# Tuning a minibinder against a RelE/ParE family toxin

The target was a RelE/ParE family toxin from a type II toxin-antitoxin system of a Verrucomicrobiota bacterium. The site comprised part of a helix, the loop after it and nearby strands.

Target sequence, possibly a single domain: MGLEIRLTKRAEEDLNEIFNYVAQDNPDAAERFAQRLLKRTEILRTFPNAGRTFRKRERIRRLVEGPILILYTVHLQARQVEIRRFWHGARGTPKGDDI

Starting binder, 92 residues: MSLKKLYEKGNKLLEKYPSGKYYDDIAALEAALKALSGKASKEEAKEAIDKIKNKAAKKVFKEALKLAENGDAEVRKDIKELFAVFLDIFKQ

Folding the sequences together gives this model.
């Protein structure tokens, strides 16, 4: 039995922003890319430690999918993985306030 | 070892395996996937796993291969997914 994946409101907004940016040129590619990002998070249900530690004190881990960093935390007592951001690497390294 | 326990050990391994060069681990995972798909022998997979320097990783992958050998089709599918996930992680 795996952990539940929950997106924060900000992560959902991030997905929308990424989708809209790509959809300007190619709506089908935007849909495929958004689905690819969501599918990437599914491995965290079984392997919450799959992402490398990004911020140890805040317990933030990251996965990489193309140019996107998927920033998340693991809440074992709640049996939940919380996706906090979909961050485009071109924006530089996310800071604590960005997560 | 059960599949649940294998997943727990795999997650613990990932926690302690944050960076480095995974060349032997990658080769072993590729050989294991090929063996479980009928494209390589089980002996080739076992030999590749034996070359892994990290003792915890070697143990996890050996137990995974043993579970797949002794399990039904659903177990083999689950172990293939485990090897694929680790391969993807180590290639990042």
């Amino acid at each position: 039995m795996g952990l539940e994946i929950r997106l924060t409101k900000r992560a959902e907004e991030d997905l929308n922003e990424i989708f809209n940016y790509v959809a300007q040129d190619n709506p089908d590619a935007a849909e495929r890319f958004a689905q690819r990002l969501l599918k990437r998070t599914e491995i965290l249900r079984t392997f919450p430690n799959a992402g490398r530690t990004f911020r140890k004190r805040e317990r933030i881990r990251r996965l990489v999918e193309g140019p996107i960093l998927i920033l998340y935390t693991v809440h074992l007592q709640a049996r939940q993985v919380e996706i906090r951001r979909f961050w485009h690497g071109a924006r530089g390294t996310p800071k604590g306030d960005d997560i | 070892m059960s599949l649940k326990k294998l997943y727990e050990k795999g997650n613990k391994l990932l926690e302690k395996y944050p960076s480095g060069k995974y060349y032997d681990d990658i080769a072993a995972l590729e050989a294991a996937l090929k063996a479980l798909s009928g494209k390589a022998s089980k002996e080739e997979a076992k030999e590749a796993i034996d070359k892994i320097k990290n003792k915890a990783a070697k143990k996890v992958f050996k137990e995974a291969l043993k579970l797949a050998e002794n399990g039904d089709a659903e177990v083999r599918k689950d172990i293939k997914e485990l090897f694929a996930v680790f391969l993807d992680i180590f290639k990042q």

Every structure and effect on binding described here was computed, and none was tested by experiment.

At the start, the binder's Tyr7, Asn11 and Leu14, in helix 1, lay along the target from Thr46 to Asn49. In binder helix 5, Leu82 and Val85 met the target's Phe47, Val85 also touched Ile43, Ile89 rested on Ala50, and Asp88 formed a salt bridge with Arg40. Each mutant was built from, and compared with, the best design so far, called the working design.

## p.Asn11Asp + p.Ile89Val

Predicted binding improved after p.Asn11Asp + p.Ile89Val. Binder Asp11 gave up asparagine's hydrogen bond to the target's Thr46 backbone but added one to the Asn49 side chain, keeping its other contacts. Binder Glu15 also settled against Asn49, while Val89 met target Ala50 as isoleucine had. Closer engagement of Asn49 may explain the gain, though neither replacement was tried alone. Both were carried forward.

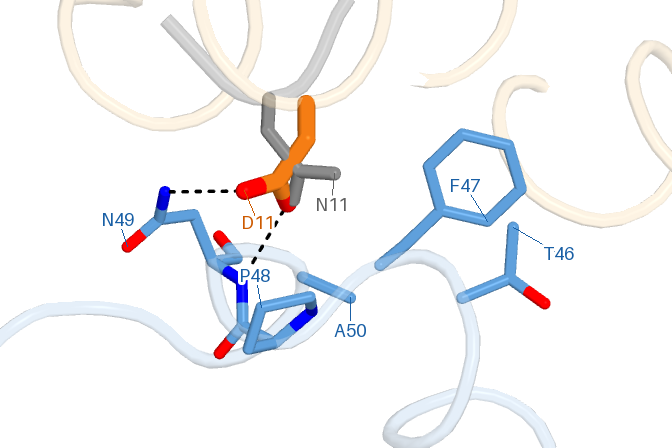
The p.Asn11Asp replacement beside target Thr46 through Ala50, with the old side chain gray, the new one orange and target residues blue. In every panel, a dashed line is a polar contact in that particular model; the text counts only contacts that most of the models share.

## p.Tyr7Glu + p.Asp11Thr

Per the model, p.Tyr7Glu + p.Asp11Thr probably lowered affinity greatly. Binder Tyr7 had lain against target Met1, Thr46 and Phe47, and Asp11 had hydrogen-bonded to Asn49. The mutant could not be placed reliably, so its contacts were unknown. Losing an aromatic ring and a carboxylate together may have loosened helix 1's hold. The working design stood.

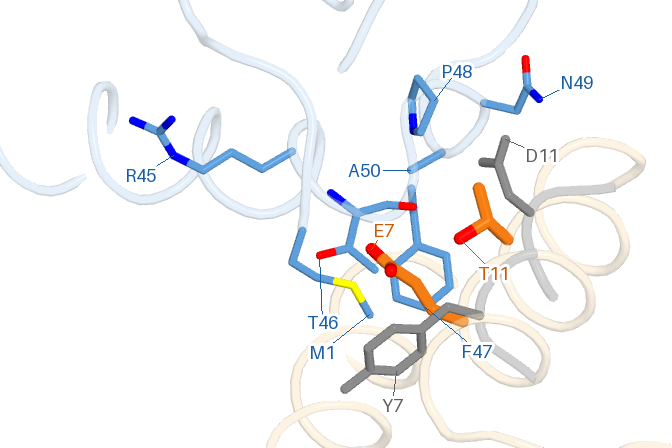
The p.Tyr7Glu + p.Asp11Thr mutant laid onto the earlier pose, near target Met1 and Arg45 through Ala50.

## p.Ser19Leu + p.Gln92Asn

Modelled binding by the p.Ser19Leu + p.Gln92Asn mutant trailed far behind that of the working design. Binder Ser19 had grazed target Arg52, and the backbone of the terminal Gln92 had hydrogen-bonded to it. No dependable pose emerged, and these modest loop contacts did not explain so large a drop. Neither replacement was kept.

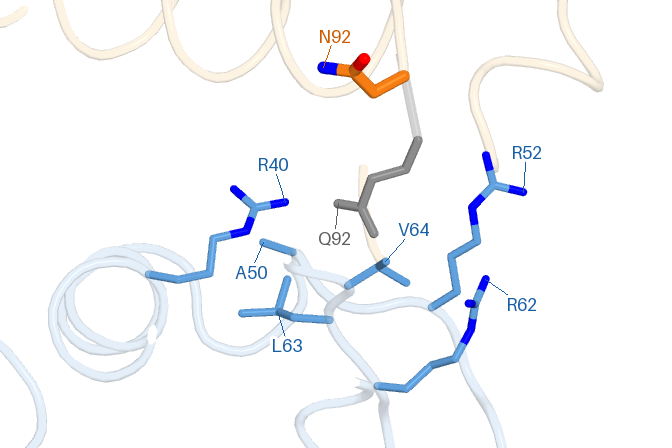
The p.Gln92Asn replacement near target Arg40, Arg52 and Arg62 through Val64.

## p.Phe86Tyr + p.Gln92Phe

Under p.Phe86Tyr + p.Gln92Phe, the interface was expected to become much weaker. Binder Phe86, in helix 5, had made no consistent target contact, while Gln92 had bonded to target Arg52 through its backbone. The mutant's placement was uncertain. An added hydroxyl might have disturbed packing around helix 5, or a terminal ring might have suited its polar surroundings poorly. The pair was dropped.

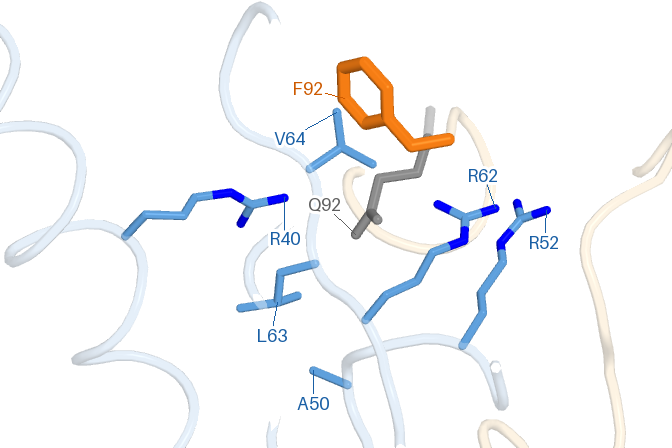
The p.Gln92Phe replacement near target Arg40, Arg52 and Arg62 through Val64.

## p.Asp11Phe + p.Glu15Met

Computed binding fell sharply after p.Asp11Phe + p.Glu15Met. Both original helix 1 residues had touched target Asn49, and the mutant had no trustworthy pose. Phenylalanine cannot reproduce aspartate's side-chain hydrogen bonds and may have crowded the target loop, although methionine could have contributed. The working design was retained.

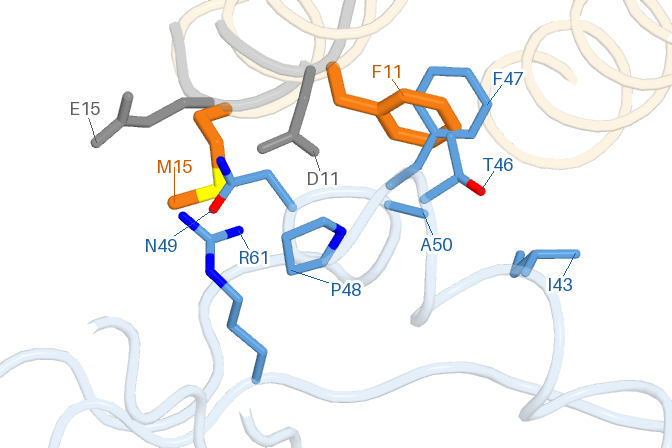
The p.Asp11Phe + p.Glu15Met mutant superposed on the earlier pose, with target Ile43, Thr46 through Ala50 and Arg61.

## p.Glu15Tyr + p.Val85Ile

The model suggested that p.Glu15Tyr + p.Val85Ile left affinity about the same. Binder Tyr15 leaned on target Asn49 as glutamate had, and the larger Ile85 reached target Ile43 as well as Phe47. Binder Asp11 lost the hydrogen bond from its backbone to Asn49. These changes may have been minor or may have cancelled out. Neither replacement was adopted.

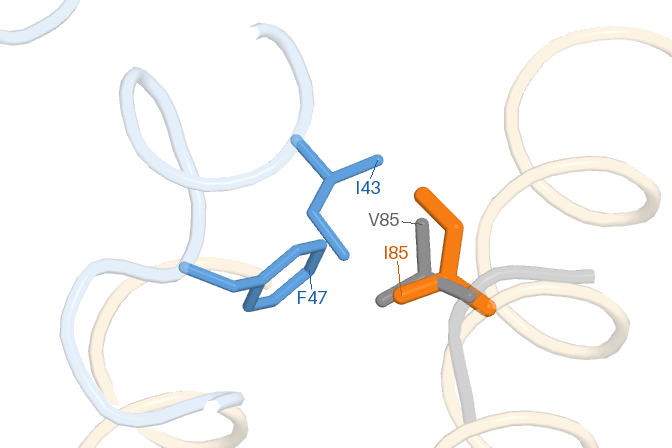
The p.Val85Ile replacement with target Ile43 and Phe47.

## p.Leu82Ala + p.Phe86Gln

Predicted binding by the p.Leu82Ala + p.Phe86Gln mutant fell far short of the working design's. Binder Leu82 had pressed against target Phe47, with Phe86 a helical turn away and making no steady target contact. No reliable complex was obtained. Stripping hydrophobic bulk from both positions plausibly undermined the surface that received Phe47, or the binder's own packing. The mutant was set aside.

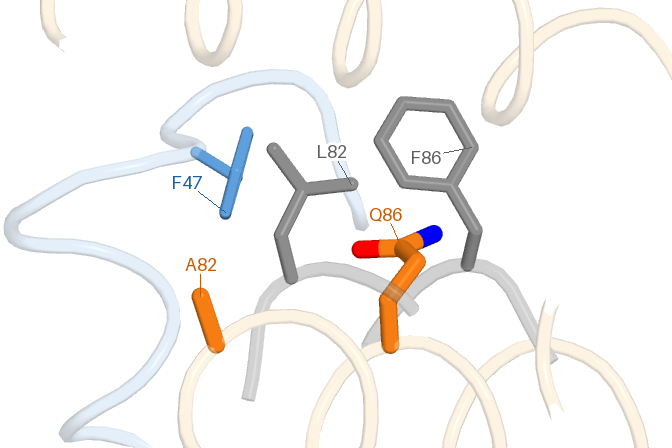
The p.Leu82Ala + p.Phe86Gln mutant overlaid on the earlier pose beside target Phe47.

## p.Ala40Ser + p.Gln92Glu

With p.Ala40Ser + p.Gln92Glu, the modelled interface became neither clearly stronger nor weaker. Binder position 40, in a loop, had no lasting target contact before or after. Binder Glu92 exchanged the backbone hydrogen bond to target Arg52 for a salt bridge with target Arg62, apparently an even trade. The working design was unchanged.

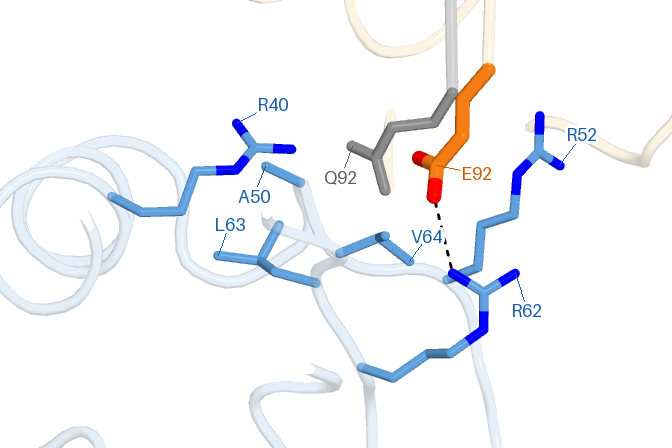
The p.Gln92Glu replacement among target Arg40, Arg52 and Arg62.

## p.Leu14Phe + p.Gln92Arg

Predicted binding declined after p.Leu14Phe + p.Gln92Arg. Binder Phe14 kept leucine's contacts with target Phe47, Asn49 and Ala50, but Asp11 lost its backbone bond to Asn49. Binder Arg92 gave up the bond to target Arg52 and sat near the positively charged Arg40. Repulsion was a plausible cause, though inseparable from the added bulk at position 14. Both replacements were discarded.

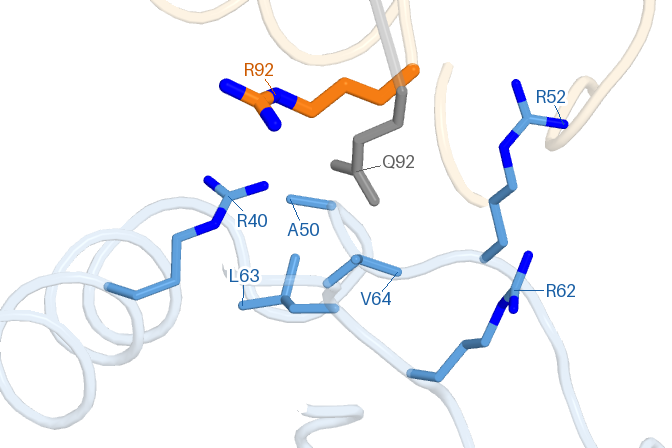
The p.Gln92Arg replacement among target Arg40, Arg52 and Arg62.

## p.Asp11Tyr + p.Phe86Leu

According to the model, p.Asp11Tyr + p.Phe86Leu probably cut affinity severely. The binder could not be positioned with confidence. Trading Asp11, which had hydrogen-bonded to target Asn49, for a ring again suggested a preference for a small polar side chain. Binder Phe86 had lacked steady target contact, but its replacement could also have mattered. The pair was not kept.

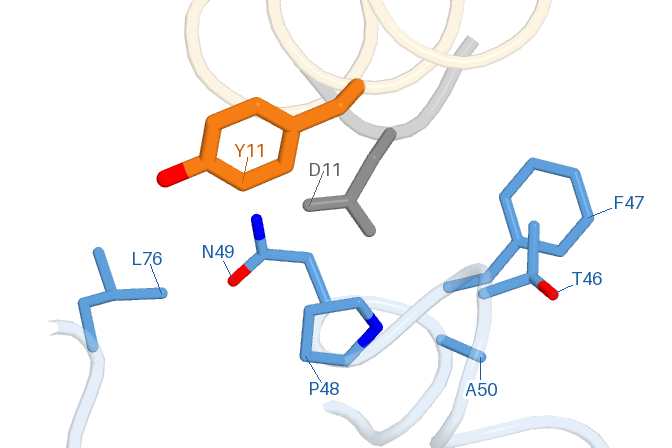
The p.Asp11Tyr replacement laid onto the earlier pose, with target Thr46 through Ala50 and Leu76.

## p.Tyr7Asn + p.Glu15Ile

Computed binding by the p.Tyr7Asn + p.Glu15Ile mutant resembled that of the working design. Binder Asn7 still touched target Thr46 and Phe47 but no longer Met1, and Ile15 stayed against Asn49. Binder Asp11 again lost its backbone bond to Asn49, so neither that bond nor a ring at position 7 seemed essential. The working design stayed in place.

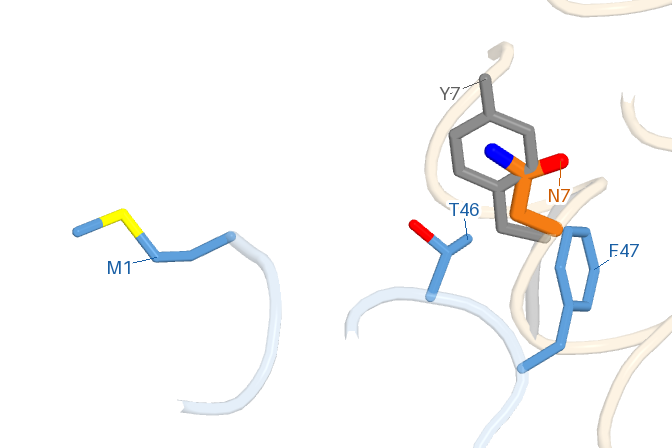
The p.Tyr7Asn replacement with target Met1, Thr46 and Phe47.

## p.Lys4Glu + p.Asp25Glu

Under p.Lys4Glu + p.Asp25Glu, the interface was predicted to become stronger. Binder position 4, in helix 1, only brushed target Met1 before and after, and position 25, in helix 2, made no regular target contact. The contacts therefore did not explain the gain, though a more negative binder might suit this arginine-rich site. Both replacements joined the working design.

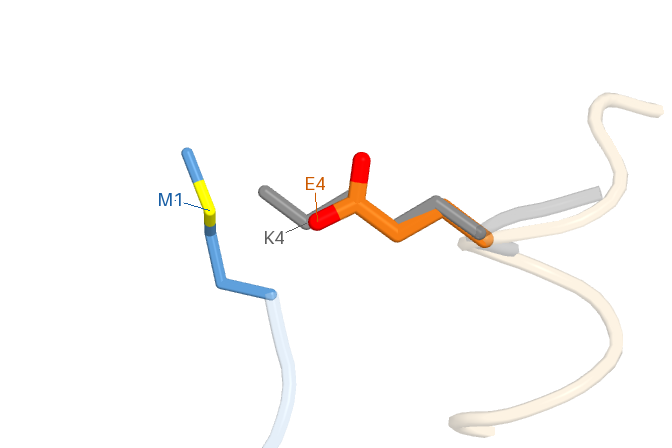
The p.Lys4Glu replacement beside target Met1.

## p.Tyr17Arg + p.Asn54Asp

Modelled binding improved greatly after p.Tyr17Arg + p.Asn54Asp. Binder Tyr17, in a loop, had made no stable target contact. Arg17 hydrogen-bonded to the backbone of target Asn49 and Ala50 and lay against Arg52 despite their like charges. Binder Tyr22 also gained a hydrogen bond to Arg52.

Arginine's long side chain is well suited to reaching backbone carbonyls. It was the likelier contributor, since binder loop position 54 remained without steady contact, but it was not tried alone. Both replacements were carried forward.

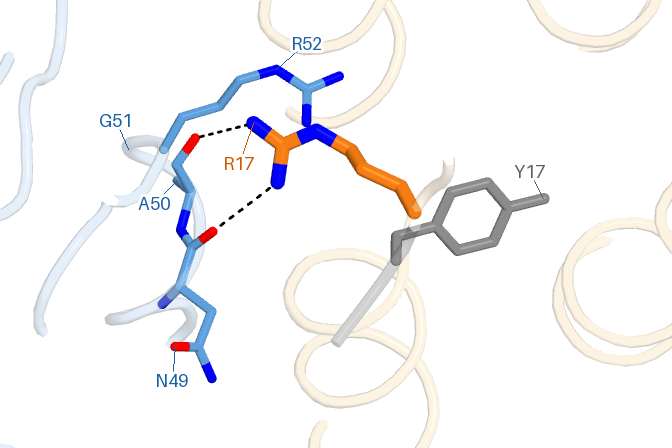
The p.Tyr17Arg replacement with target Asn49, Ala50, Gly51 and Arg52.

## p.Val85Glu + p.Phe86Leu

Per the model, p.Val85Glu + p.Phe86Leu probably reduced affinity by a wide margin. Binder Glu85 kept valine's contacts with target Ile43 and Phe47 and added Thr46. Binder Phe86 had by now come to touch Phe47, as Leu86 also did. Binder Val89 and Gln92 gained contacts with target Ile43 and Arg40, respectively. The cost of pressing a carboxylate against a hydrophobic patch may have outweighed this extra packing, and the lost ring may have added to it. The mutant was dropped.

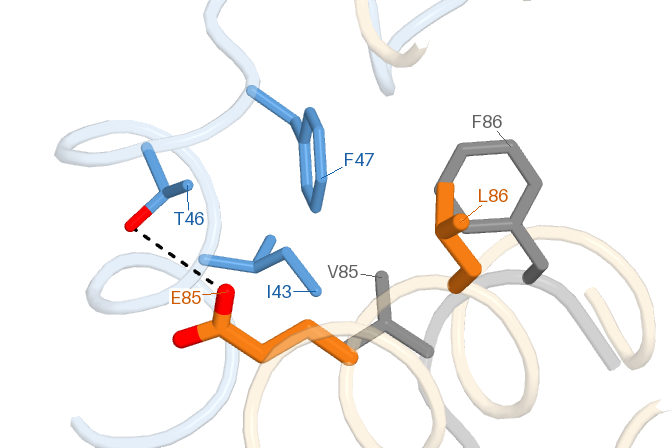
The p.Val85Glu + p.Phe86Leu replacements with target Ile43, Thr46 and Phe47.

## p.Ser19Asp + p.Leu82Phe

Predicted binding by the p.Ser19Asp + p.Leu82Phe mutant roughly matched the working design's. Binder Asp19 formed a salt bridge with target Arg52, which serine had only skimmed, and Phe82 took over leucine's contact with target Phe47. A salt bridge can add little when both charges are already well solvated, which may have applied here. Neither replacement was retained.

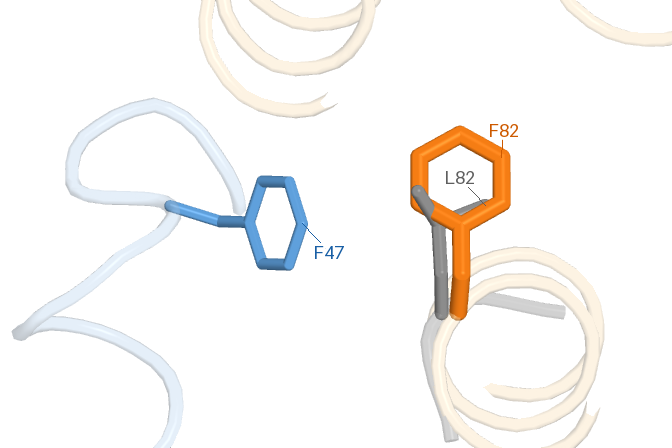
The p.Leu82Phe replacement beside target Phe47.

## p.Tyr7Lys + p.Phe86Leu

With p.Tyr7Lys + p.Phe86Leu, the interface was expected to weaken. Binder Lys7 kept tyrosine's contact with target Thr46 but lost Phe47, and Leu86 no longer reached Phe47 consistently either. Leaving that ring less covered was a likely cause, to which either replacement could have contributed. The working design stood.

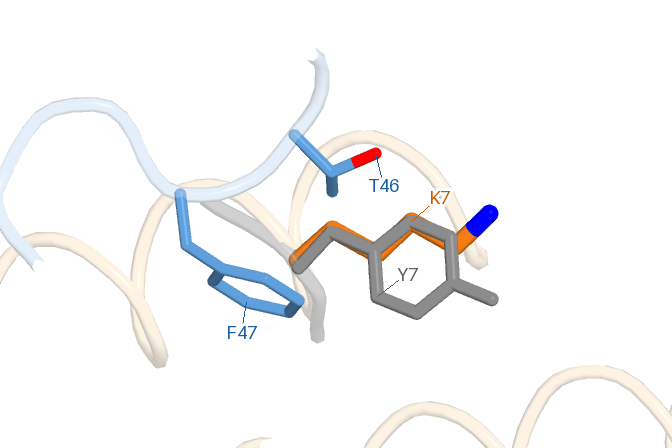
The p.Tyr7Lys replacement with target Thr46 and Phe47.

## The resulting design

The best design carried p.Lys4Glu + p.Asn11Asp + p.Tyr17Arg + p.Asp25Glu + p.Asn54Asp + p.Ile89Val. Its interface was confidently modelled, and its predicted binding was far better than the starting binder's.

Final sequence: MSLEKLYEKGDKLLEKRPSGKYYDEIAALEAALKALSGKASKEEAKEAIDKIKDKAAKKVFKEALKLAENGDAEVRKDIKELFAVFLDVFKQ

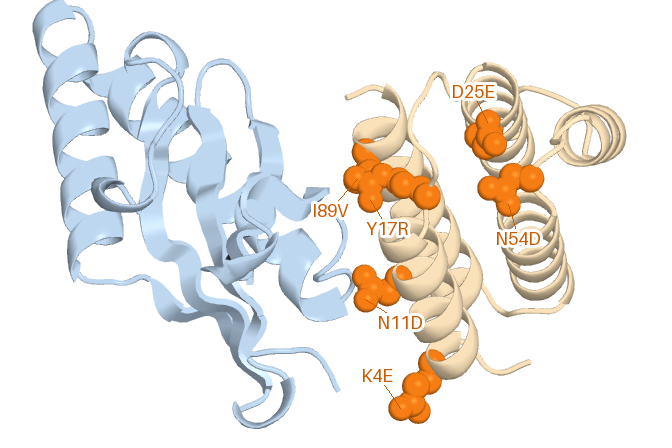
The whole final complex, with the target pale blue, the binder pale orange and side chains that differ from the start as orange spheres.

## What this target wanted from a binder

The predictions favored a hydrophobic cradle for target Phe47, formed by binder Tyr7, Leu14, Leu82, Val85 and Phe86, with Val89 on nearby target Ala50. Asn7, Phe82 and Ile85 each preserved contact with Phe47 in mutants that fared about the same.

They also favored hydrogen bonds to the target's Asn49 and Ala50 loop, supplied by a short aspartate at binder position 11 and a long arginine at 17. Position 15 accepted varied side chains. Around this core, binder Tyr22 bonded to target Arg52, Asp88 paired with Arg40, and Gln92 ended up bonding to Arg40 and the Val64 backbone.

Because replacements came in pairs, the warnings remain inferences. The predictions argued against replacing binder Asp11 with threonine or a ring, shrinking Leu82, putting a charge at position 7 or 85, and placing a positive side chain near target Arg40. They also favored keeping binder Phe86, since every mutant that replaced it lost predicted affinity.